The binder covered a surface made mostly of loops on its target, a gamma-glutamylcyclotransferase from an Acidimicrobiales bacterium. One long stretch of target chain ran through the site, carrying arginines and a small helix at one end and acidic side chains at the other, with a shorter loop and some strand residues alongside.

Target sequence: MDHLVFVYGSLMDPAARRETLAHRTSSPAVEPLVVEGWERAWNCLSARTFEVVGAPEGQRFRRLVLGIRPRAGARCEGLVLRVDDRDLAALRRREAAYALTDLSPAAPGGERVVGFVPRPQRTDGLVEVDEPLVVERAYLDRCRSGARRHHLAEAAEELERALGRLRVVDPVPDT

The starting design was a minibinder of 78 residues: MTKEELLKLSDKLVDVTKEYGISADFEYYFEDGGKRGTLIVSFEYTKDGETKKALFYLSTYSEEKAKRAVSKIKELAE

Predicted structure:
Amino acid sequence: MDHLVFVYGSLMDPAARRETLAHRTSSPAVEPLVVEGWERAWNCLSARTFEVVGAPEGQRFRRLVLGIRPRAGARCEGLVLRVDDRDLAALRRREAAYALTDLSPAAPGGERVVGFVPRPQRTDGLVEVDEPLVVERAYLDRCRSGARRHHLAEAAEELERALGRLRVVDPVPDT
Amino acid sequence: MTKEELLKLSDKLVDVTKEYGISADFEYYFEDGGKRGTLIVSFEYTKDGETKKALFYLSTYSEEKAKRAVSKIKELAE
């Protein structure tokens, strides 16, 4: 059974897709897609912590990664992947912090489109977090590379603006 | 926080959520062989007639932090 999966972060990068879908002999078909009424956001908290190059020894940080959330009038430019059941299972294992969500109303055309939206326990209503929230440089670079390689001009512009607004760090090896 | 500290904090927050009739979700995440824990607490509350969500990511323990977290939950519940 074929699935159309909308991706908007690191999975826009071909290398990230190859790593996740390592069982495949060829890359899945991809096409640009804009979903309406959703916005890209740095709103998905990792359950893991790590140490950062240049920070005090022993200080721990918590990684932020991309998600999407509903927002009237917004649009999110990304890719749709055509994948089979085995591919989808591999994606779901990688995306444990996310819930597979029906995005079909937000997409043009009549085909069913799904995407990974952060679970509420990773994003909604943050009151307190003990660690500073940071973005890993390698993760951001994968998102940027994916947007640029696929000529996603709006996504690329968004991600460039993020460089000036986010605390971007490099993790200490083995942490 | 250690596993022991995490469970102690969790017990305090479970008590206050039960006292205020809050249906809260508690997630326990351990790393580094159980030496580092994160307690994730989430629930819904009502403010100004609207349903809102609360999310806590707690990874350090002290009696002061525990008291502040309990007080914050009480504040949101009232």
């Amino acid at each position: 059974m074929d699935h159309l999966v909308f991706v908007y972060g690191s999975l826009m990068d071909p290398a990230a897709r190859r790593e996740t879908l390592a069982h495949r002999t060829s890359s899945p078909a991809v096409e640009p897609l804009v979903v309406e009424g959703w916005e890209r956001a740095w709103n998905c908290l990792s359950a893991r912590t790590f140490e950062v190059v240049g920070a005090p020894e022993g200080q721990r940080f918590r990684r932020l990664v991309l998600g999407i959330r509903p927002r009237a009038g917004a649009r999110c430019e990304g890719l749709v992947l055509r994948v089979d059941d085995r591919d989808l299972a591999a994606l779901r294992r990688r995306e444990a912090a996310y819930a597979l969500t029906d995005l079909s109303p937000a997409a043009p055309g009549g085909e069913r489109v799904v995407g990974f939206v952060p679970r509420p326990q990773r994003t909604d209503g943050l009151v307190e977090v003990d660690e500073p929230l940071v973005v890993e440089r390698a993760y951001l670079d994968r998102c940027r590379s994916g947007a640029r390689r696929h000529h996603l001009a709006e996504a690329a512009e968004e991600l460039e603006r993020a460089l000036g607004r986010l605390r971007v760090v490099d993790p200490v090896p083995d942490t | 926080m250690t596993k022991e500290e995490l469970l102690k904090l969790s017990d305090k927050l479970v008590d206050v959520t039960k006292e205020y009739g809050i249906s809260a979700d508690f997630e326990y995440y351990f790393e580094d062989g159980g030496k580092r824990g994160t307690l994730i607490v989430s629930f819904e509350y009502t403010k100004d007639g609207e349903t809102k969500k609360a999310l806590f990511y707690l990874s350090t323990y002290s009696e002061e932090k525990a008291k502040r977290a309990v007080s914050k939950i009480k504040e949101l519940a009232e």

Every structure and every change in binding described here came from computational prediction, and none was measured at the bench.

In the starting model, the binder's third strand lay along target residues G125 to D130, joined to them by backbone hydrogen bonds from L55 and Y57. The binder's first strand reached the target's A47 to T49 loop and its R119 and R122, while the loop and helix following the third strand met the target's V127, D130 and E131. Each step made one or more swaps in the current lead, meaning the best design up to that point, and was judged against it.

## Step 1: E31L

The E31L variant was predicted to lower affinity sharply. In the binder's first strand, E31 had hydrogen-bonded to both the side chain and the backbone of target T49. Leucine has no polar atoms in its side chain, so it could replace neither bond, which may explain the loss. The variant could not be placed reliably on the target, and the starting design remained the current lead.

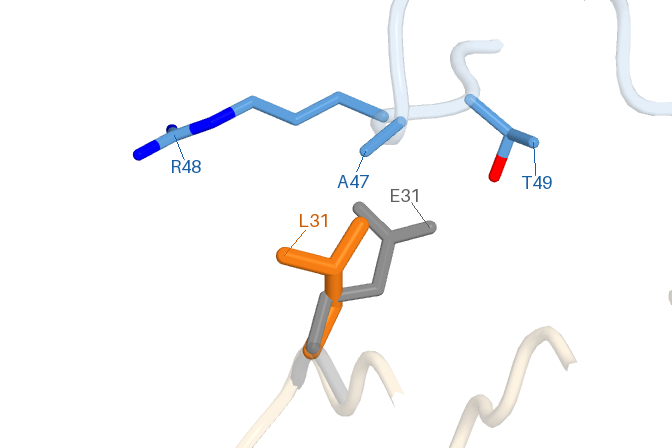
E31L overlaid on the earlier design's pose near target A47, R48 and T49, with the old side chain in gray, the new one in orange and target residues in blue. Here and below, any dashes link polar atoms that lie close in one sampled model; the discussion ignores those that don't recur across predictions.

## Step 2: S59Q

S59Q was flagged as probably far looser than the current lead. Binder S59, in the loop after the third strand, had hydrogen-bonded to target E131 and, through its backbone, to target D130. Glutamine can also donate hydrogen bonds, but its polar group sits much farther from the backbone and may have overshot a partner that serine reached easily. No trustworthy binding arrangement emerged, and the swap was dropped.

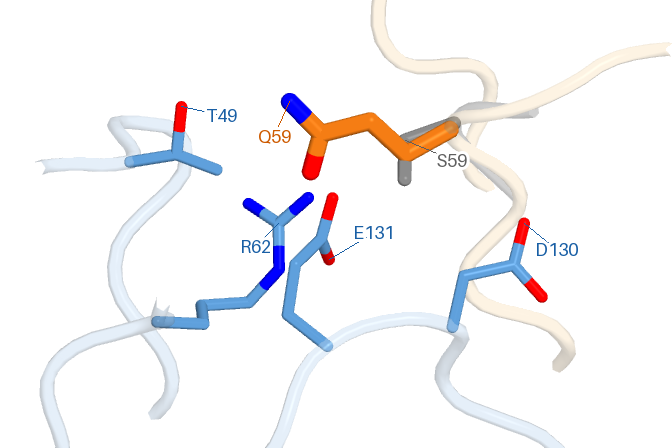
S59Q laid onto the earlier design's pose, with target T49, R62, D130 and E131.

## Step 3: Y57L

Compared with the current lead, Y57L was predicted to reduce affinity greatly. From the third strand, binder Y57 had nestled against target L45, R62, R122 and V129 and hydrogen-bonded to the backbone of Q121. Leucine kept the contacts with L45, R62 and V129, along with the backbone pairing to E128 and D130, but lost those with Q121 and R122.

Elsewhere, the hydrogen bonds from binder Y29 to target R48 and from binder T38 to target R62 disappeared, while binder R68 gained a salt bridge to target E128. A hydrophobic side chain alone was apparently not enough here, and tyrosine's reach and hydroxyl probably both mattered. Y57 stayed.

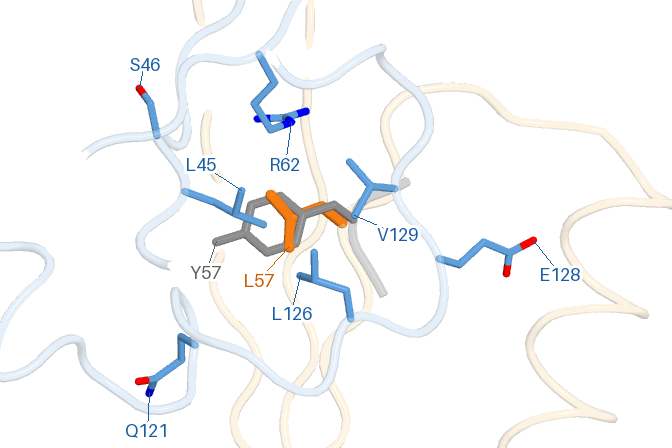
Y57L among target L45, R62, Q121, V129 and their neighbors.

## Step 4: E27D

With E27D, the modelled complex weakened severely. Binder E27, on the first strand, had formed salt bridges with target R119 and R122. Aspartate keeps the negative charge but is one methylene shorter, so it may have fallen short of the arginines. That remained an inference, since the variant had no dependable pose to inspect, and the swap was discarded.

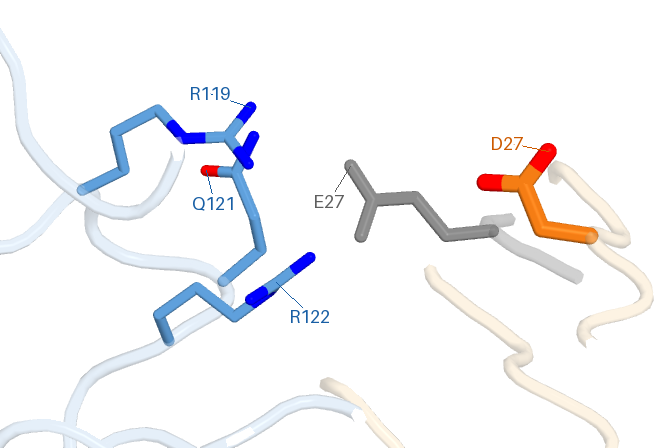
E27D beside target R119, Q121 and R122.

## Step 5: T60V

For the binder carrying T60V, predicted association with the target was less favorable than for the current lead. Binder T60, in the loop after the third strand, had hydrogen-bonded to target D130 through both its side chain and its backbone. Valine has nearly the same shape, with a methyl in place of the hydroxyl. It kept the backbone bond and rested against D130, but the side-chain bond was gone, a likely cost beside a carboxylate.

Other contacts shifted too. Binder L55 traded its backbone bond with target G125 for one with L126, which binder A54 now also touched. Binder Y29 lost its hydrogen bond to target R48, and binder K53 its close packing with target D124. The swap was not kept.

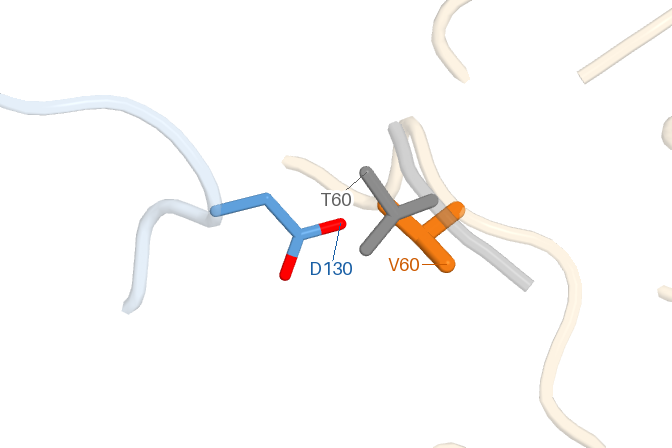
T60V next to target D130.

## Step 6: A54Q

The A54Q variant was expected to bind much worse. Binder A54, in the third strand, had only grazed target D124, G125 and V127, so there was little direct interaction to lose. Glutamine may have been too large for a spot so near the paired backbones, or may have disturbed the binder's own fold. With no credible docked structure to settle the matter, the cause stayed open, and alanine was retained.

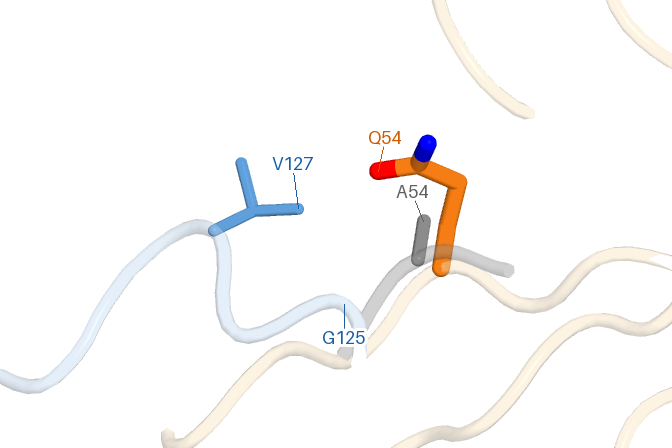
A54Q near target G125 and V127.

## Step 7: Y57R

Variant Y57R was classed as strongly affinity-lowering in the prediction, and no reliable complex was found. Arginine is long and can donate hydrogen bonds, but it lacks the ring that binder Y57 had set against target L45 and V129. It would also bring a positive charge close to target R62 and R122. Together with Y57L, this suggested a site suited to an uncharged aromatic with a polar tip. The current lead was unchanged.

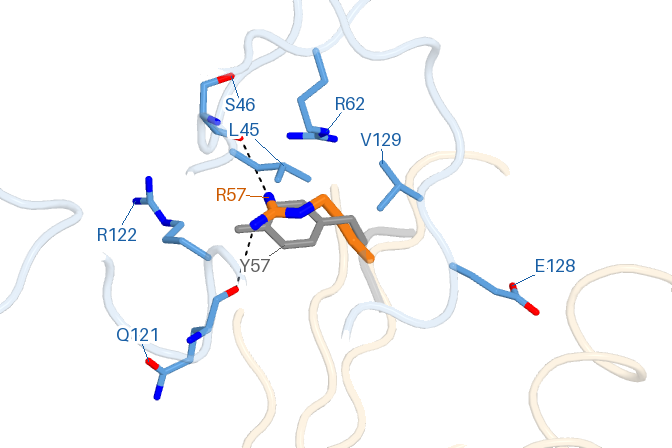
Y57R surrounded by target residues including L45, R62, Q121, R122 and V129.

## Step 8: E31Y

E31Y came out as probably much looser than the current lead. Unlike the leucine tried earlier at this binder position, tyrosine can form a hydrogen bond, but its hydroxyl sits beyond a bulky, rigid ring. The variant's placement on the target was again uncertain. Both results fit the idea that target T49 was best served by glutamate's flexible, hydrogen-bond-accepting carboxylate, and E31 was kept.

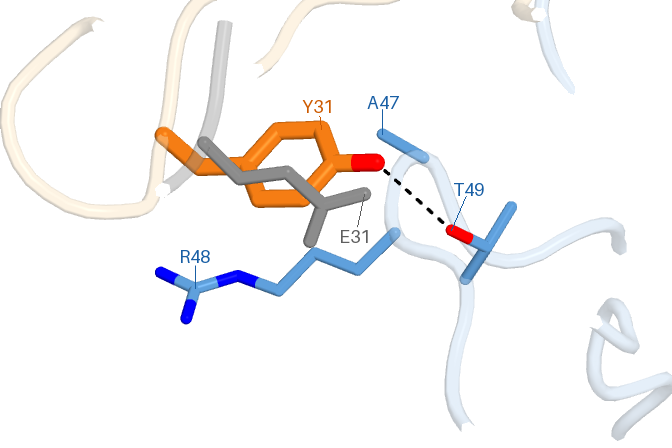
E31Y by target A47, R48 and T49.

## Step 9: T17V

Relative to the current lead, T17V was predicted to enhance affinity. Position 17 lay in the binder's first helix, and neither threonine nor valine made lasting contact with the target. Binder E27 newly leaned against target Q121, but the contacts did not really explain the gain. Replacing a hydroxyl with a methyl may have improved packing within the binder. The T17V design became the current lead.

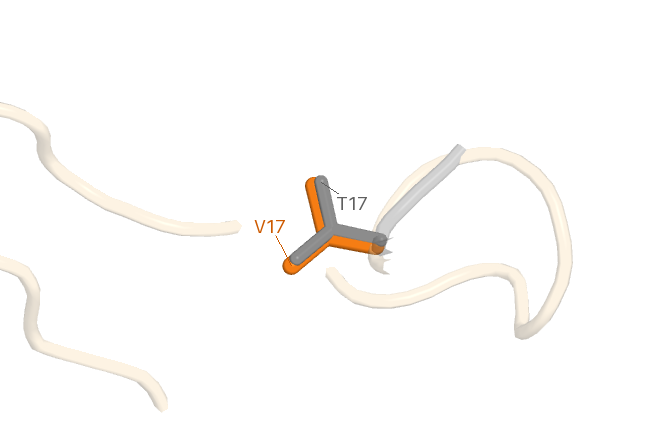
T17V, with no target residue close enough to be drawn.

## Step 10: E27V and T60H

With E27V and T60H together, the computed complex became far weaker and had no well-defined arrangement. In the current lead, binder E27 lay against target Q121 and formed a salt bridge with R122, which valine could not do. Histidine at binder position 60 put a ring where a small hydroxyl had bonded to target D130. Earlier swaps at each position had also fared poorly, but this loss could not be divided between the two. Neither was carried forward.

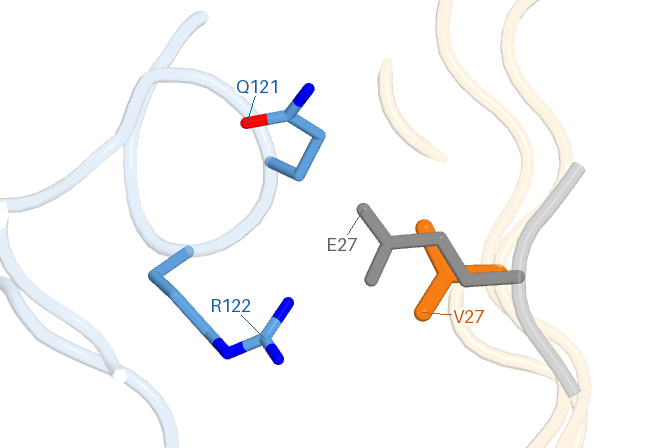
E27V superimposed on the earlier design's pose, with target Q121 and R122.

## Step 11: D25Q

For the binder carrying D25Q, association was predicted to be disfavored relative to the current lead. Binder D25, on the first strand, had only brushed target Q121, whereas glutamine lay against it and formed a hydrogen bond. Binder S42 and K53 also gained contacts with target Q121 and P120, respectively.

However, binder E27 lost its contact with target Q121, binder Y57 its hydrogen bond to that residue's backbone, and binder K53 its salt bridge with target D124. The new contacts seemed to displace more useful ones, which shows why a swap has to be judged across the whole interface. D25 was retained.

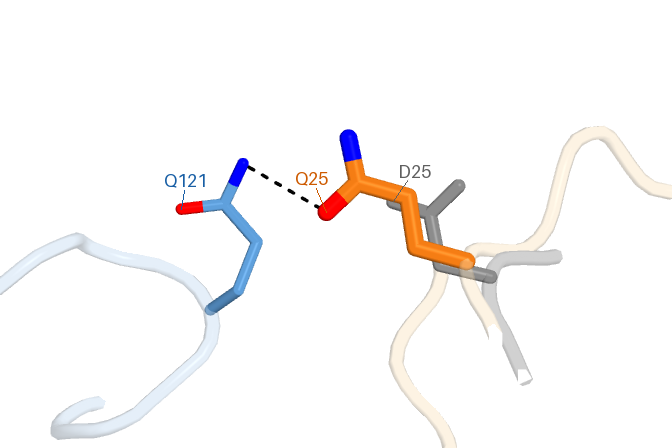
D25Q alongside target Q121.

## Step 12: L55P and Y57L

The variant combining L55P and Y57L was modelled as binding far worse. Binder L55 had rested against target Q121 to D124 and L126, while its backbone bonded to G125, V127 and E128. Proline lacks a backbone NH and fits poorly into a paired strand, so it could well have broken this arrangement. Yet Y57L had already been costly alone, and proline's share could not be isolated. The pair yielded no convincing pose and was set aside.

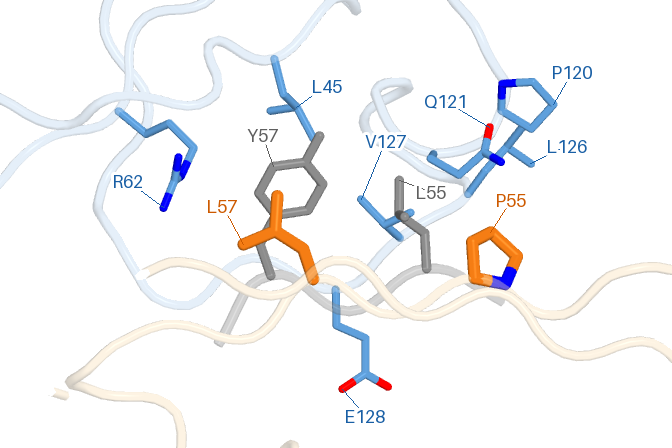
L55P and Y57L with target L45, R62, P120, Q121 and L126 to E128.

## Step 13: T38D

T38D was predicted to be strongly affinity-lowering. Binder T38, in the second strand, had hydrogen-bonded to target R62. Aspartate might seem a natural partner for arginine, but it would also add a negative charge near target E131, and it favors strands much less than threonine does. Either effect could have contributed, though the model was too uncertain about the complex to tell. Threonine stayed.

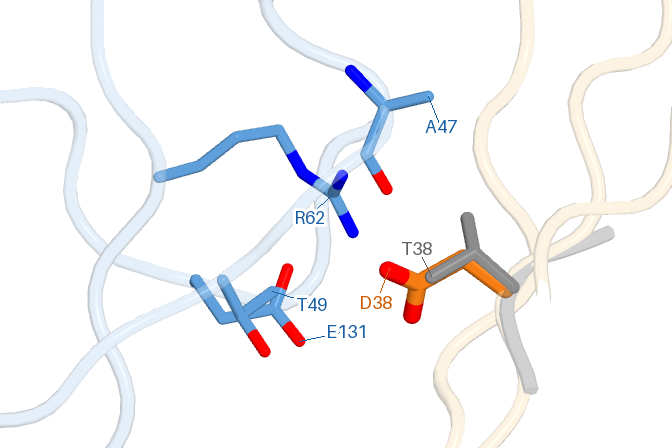
T38D mapped onto the earlier design's pose, with target A47, T49, R62 and E131.

## Step 14: L55T and S59H

The pairing of L55T and S59H was flagged as probably far looser than the current lead. Threonine at binder position 55 could in principle keep the backbone bonds, but offered less nonpolar surface to target Q121 to L126. Histidine at binder position 59, like glutamine before it, was much larger than the serine that had bonded to target E131. No reliable placement was obtained, neither swap could be singled out, and both were dropped.

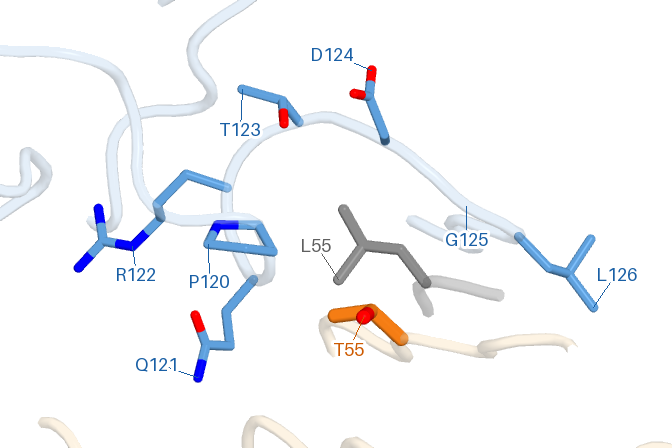
L55T beside the target stretch from P120 to L126.

## Step 15: Y28F and A69V

Compared with the current lead, Y28F and A69V together were predicted to increase affinity. Position 28, in the binder's first strand, had no persistent target contact as either tyrosine or phenylalanine. Position 69, in its second helix, went from no steady contact to a slight touch on target E128, and neighboring binder R68 gained a salt bridge to that glutamate.

Both swaps made the binder more hydrophobic and may have settled its helix against its sheet, helping to position R68. Neither was tried alone, so the credit belonged to the pair. Both joined T17V in the current lead.

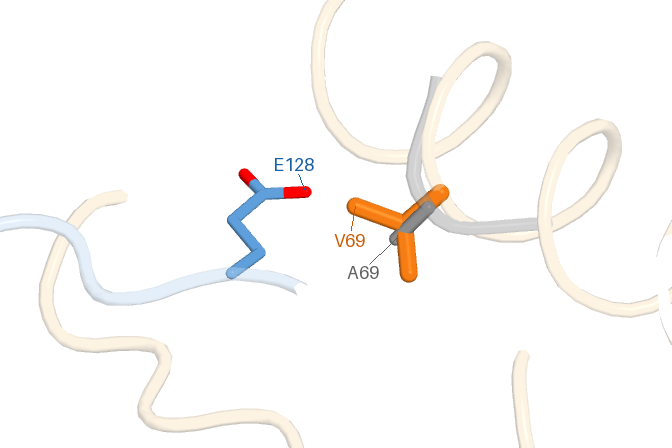
A69V near target E128.

## Step 16: V69N and K72W

With V69N and K72W, the predicted complex weakened greatly. Both positions lay in the binder's second helix, where V69 had skimmed target E128 and K72 had lain against target V127. Asparagine is polar and a poor helix former, while tryptophan is far bulkier than the slender chain of lysine. Either might have upset this edge of the interface, but the variant gave no dependable pose, and neither swap was adopted.

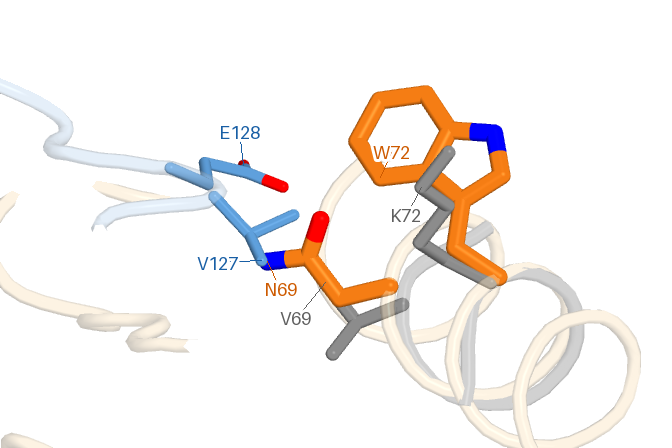
V69N and K72W laid over the earlier design's pose, with target V127 and E128.

## What the predictions favored

The best design overall came from step 15 and carried T17V, Y28F and A69V. It was predicted to bind far better than the starting design, and its interface was modelled with confidence.

Final sequence: MTKEELLKLSDKLVDVVKEYGISADFEFYFEDGGKRGTLIVSFEYTKDGETKKALFYLSTYSEEKAKRVVSKIKELAE

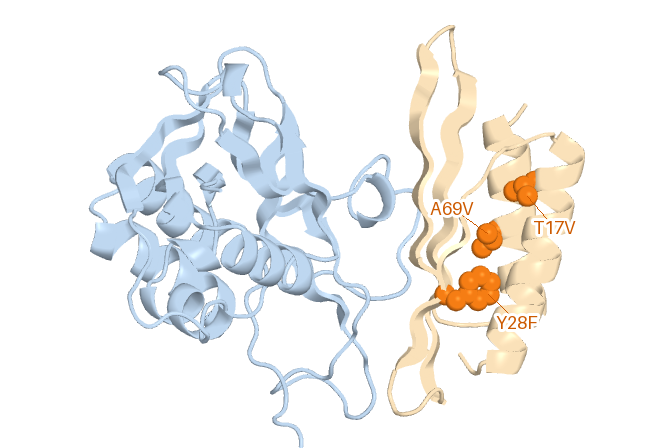
The whole final complex, with the target in pale blue, the binder in pale orange and the side chains that differ from the start as orange spheres.

The predictions favored a binder whose third strand paired with the target backbone between G125 and D130. That strand worked best with a small alanine at 54, leucine at 55 and tyrosine at 57, which met target L45, R62 and V129 and reached the backbone of Q121. The evidence for L55 came only from its contacts and from combined swaps.

Around the strand, the preference was for polar side chains of particular lengths. Binder glutamates at 27 and 31 served target R122 and T49, and the small hydroxyl residues T38, S59 and T60 served target R62, E131 and D130. Binder D25 hydrogen-bonded to target Q121 in the final model. Binder K53, K65 and R68 formed salt bridges with target D124, D130 and E128, although those positions were never varied.

The predictions argued against shortening E27, enlarging D25, A54 or S59, putting a charge at 38 or 57, and replacing the hydrogen-bonding groups at 31, 57 or 60 with purely nonpolar ones. They favored leaving this network intact and making modest, more hydrophobic swaps at positions with little or no target contact.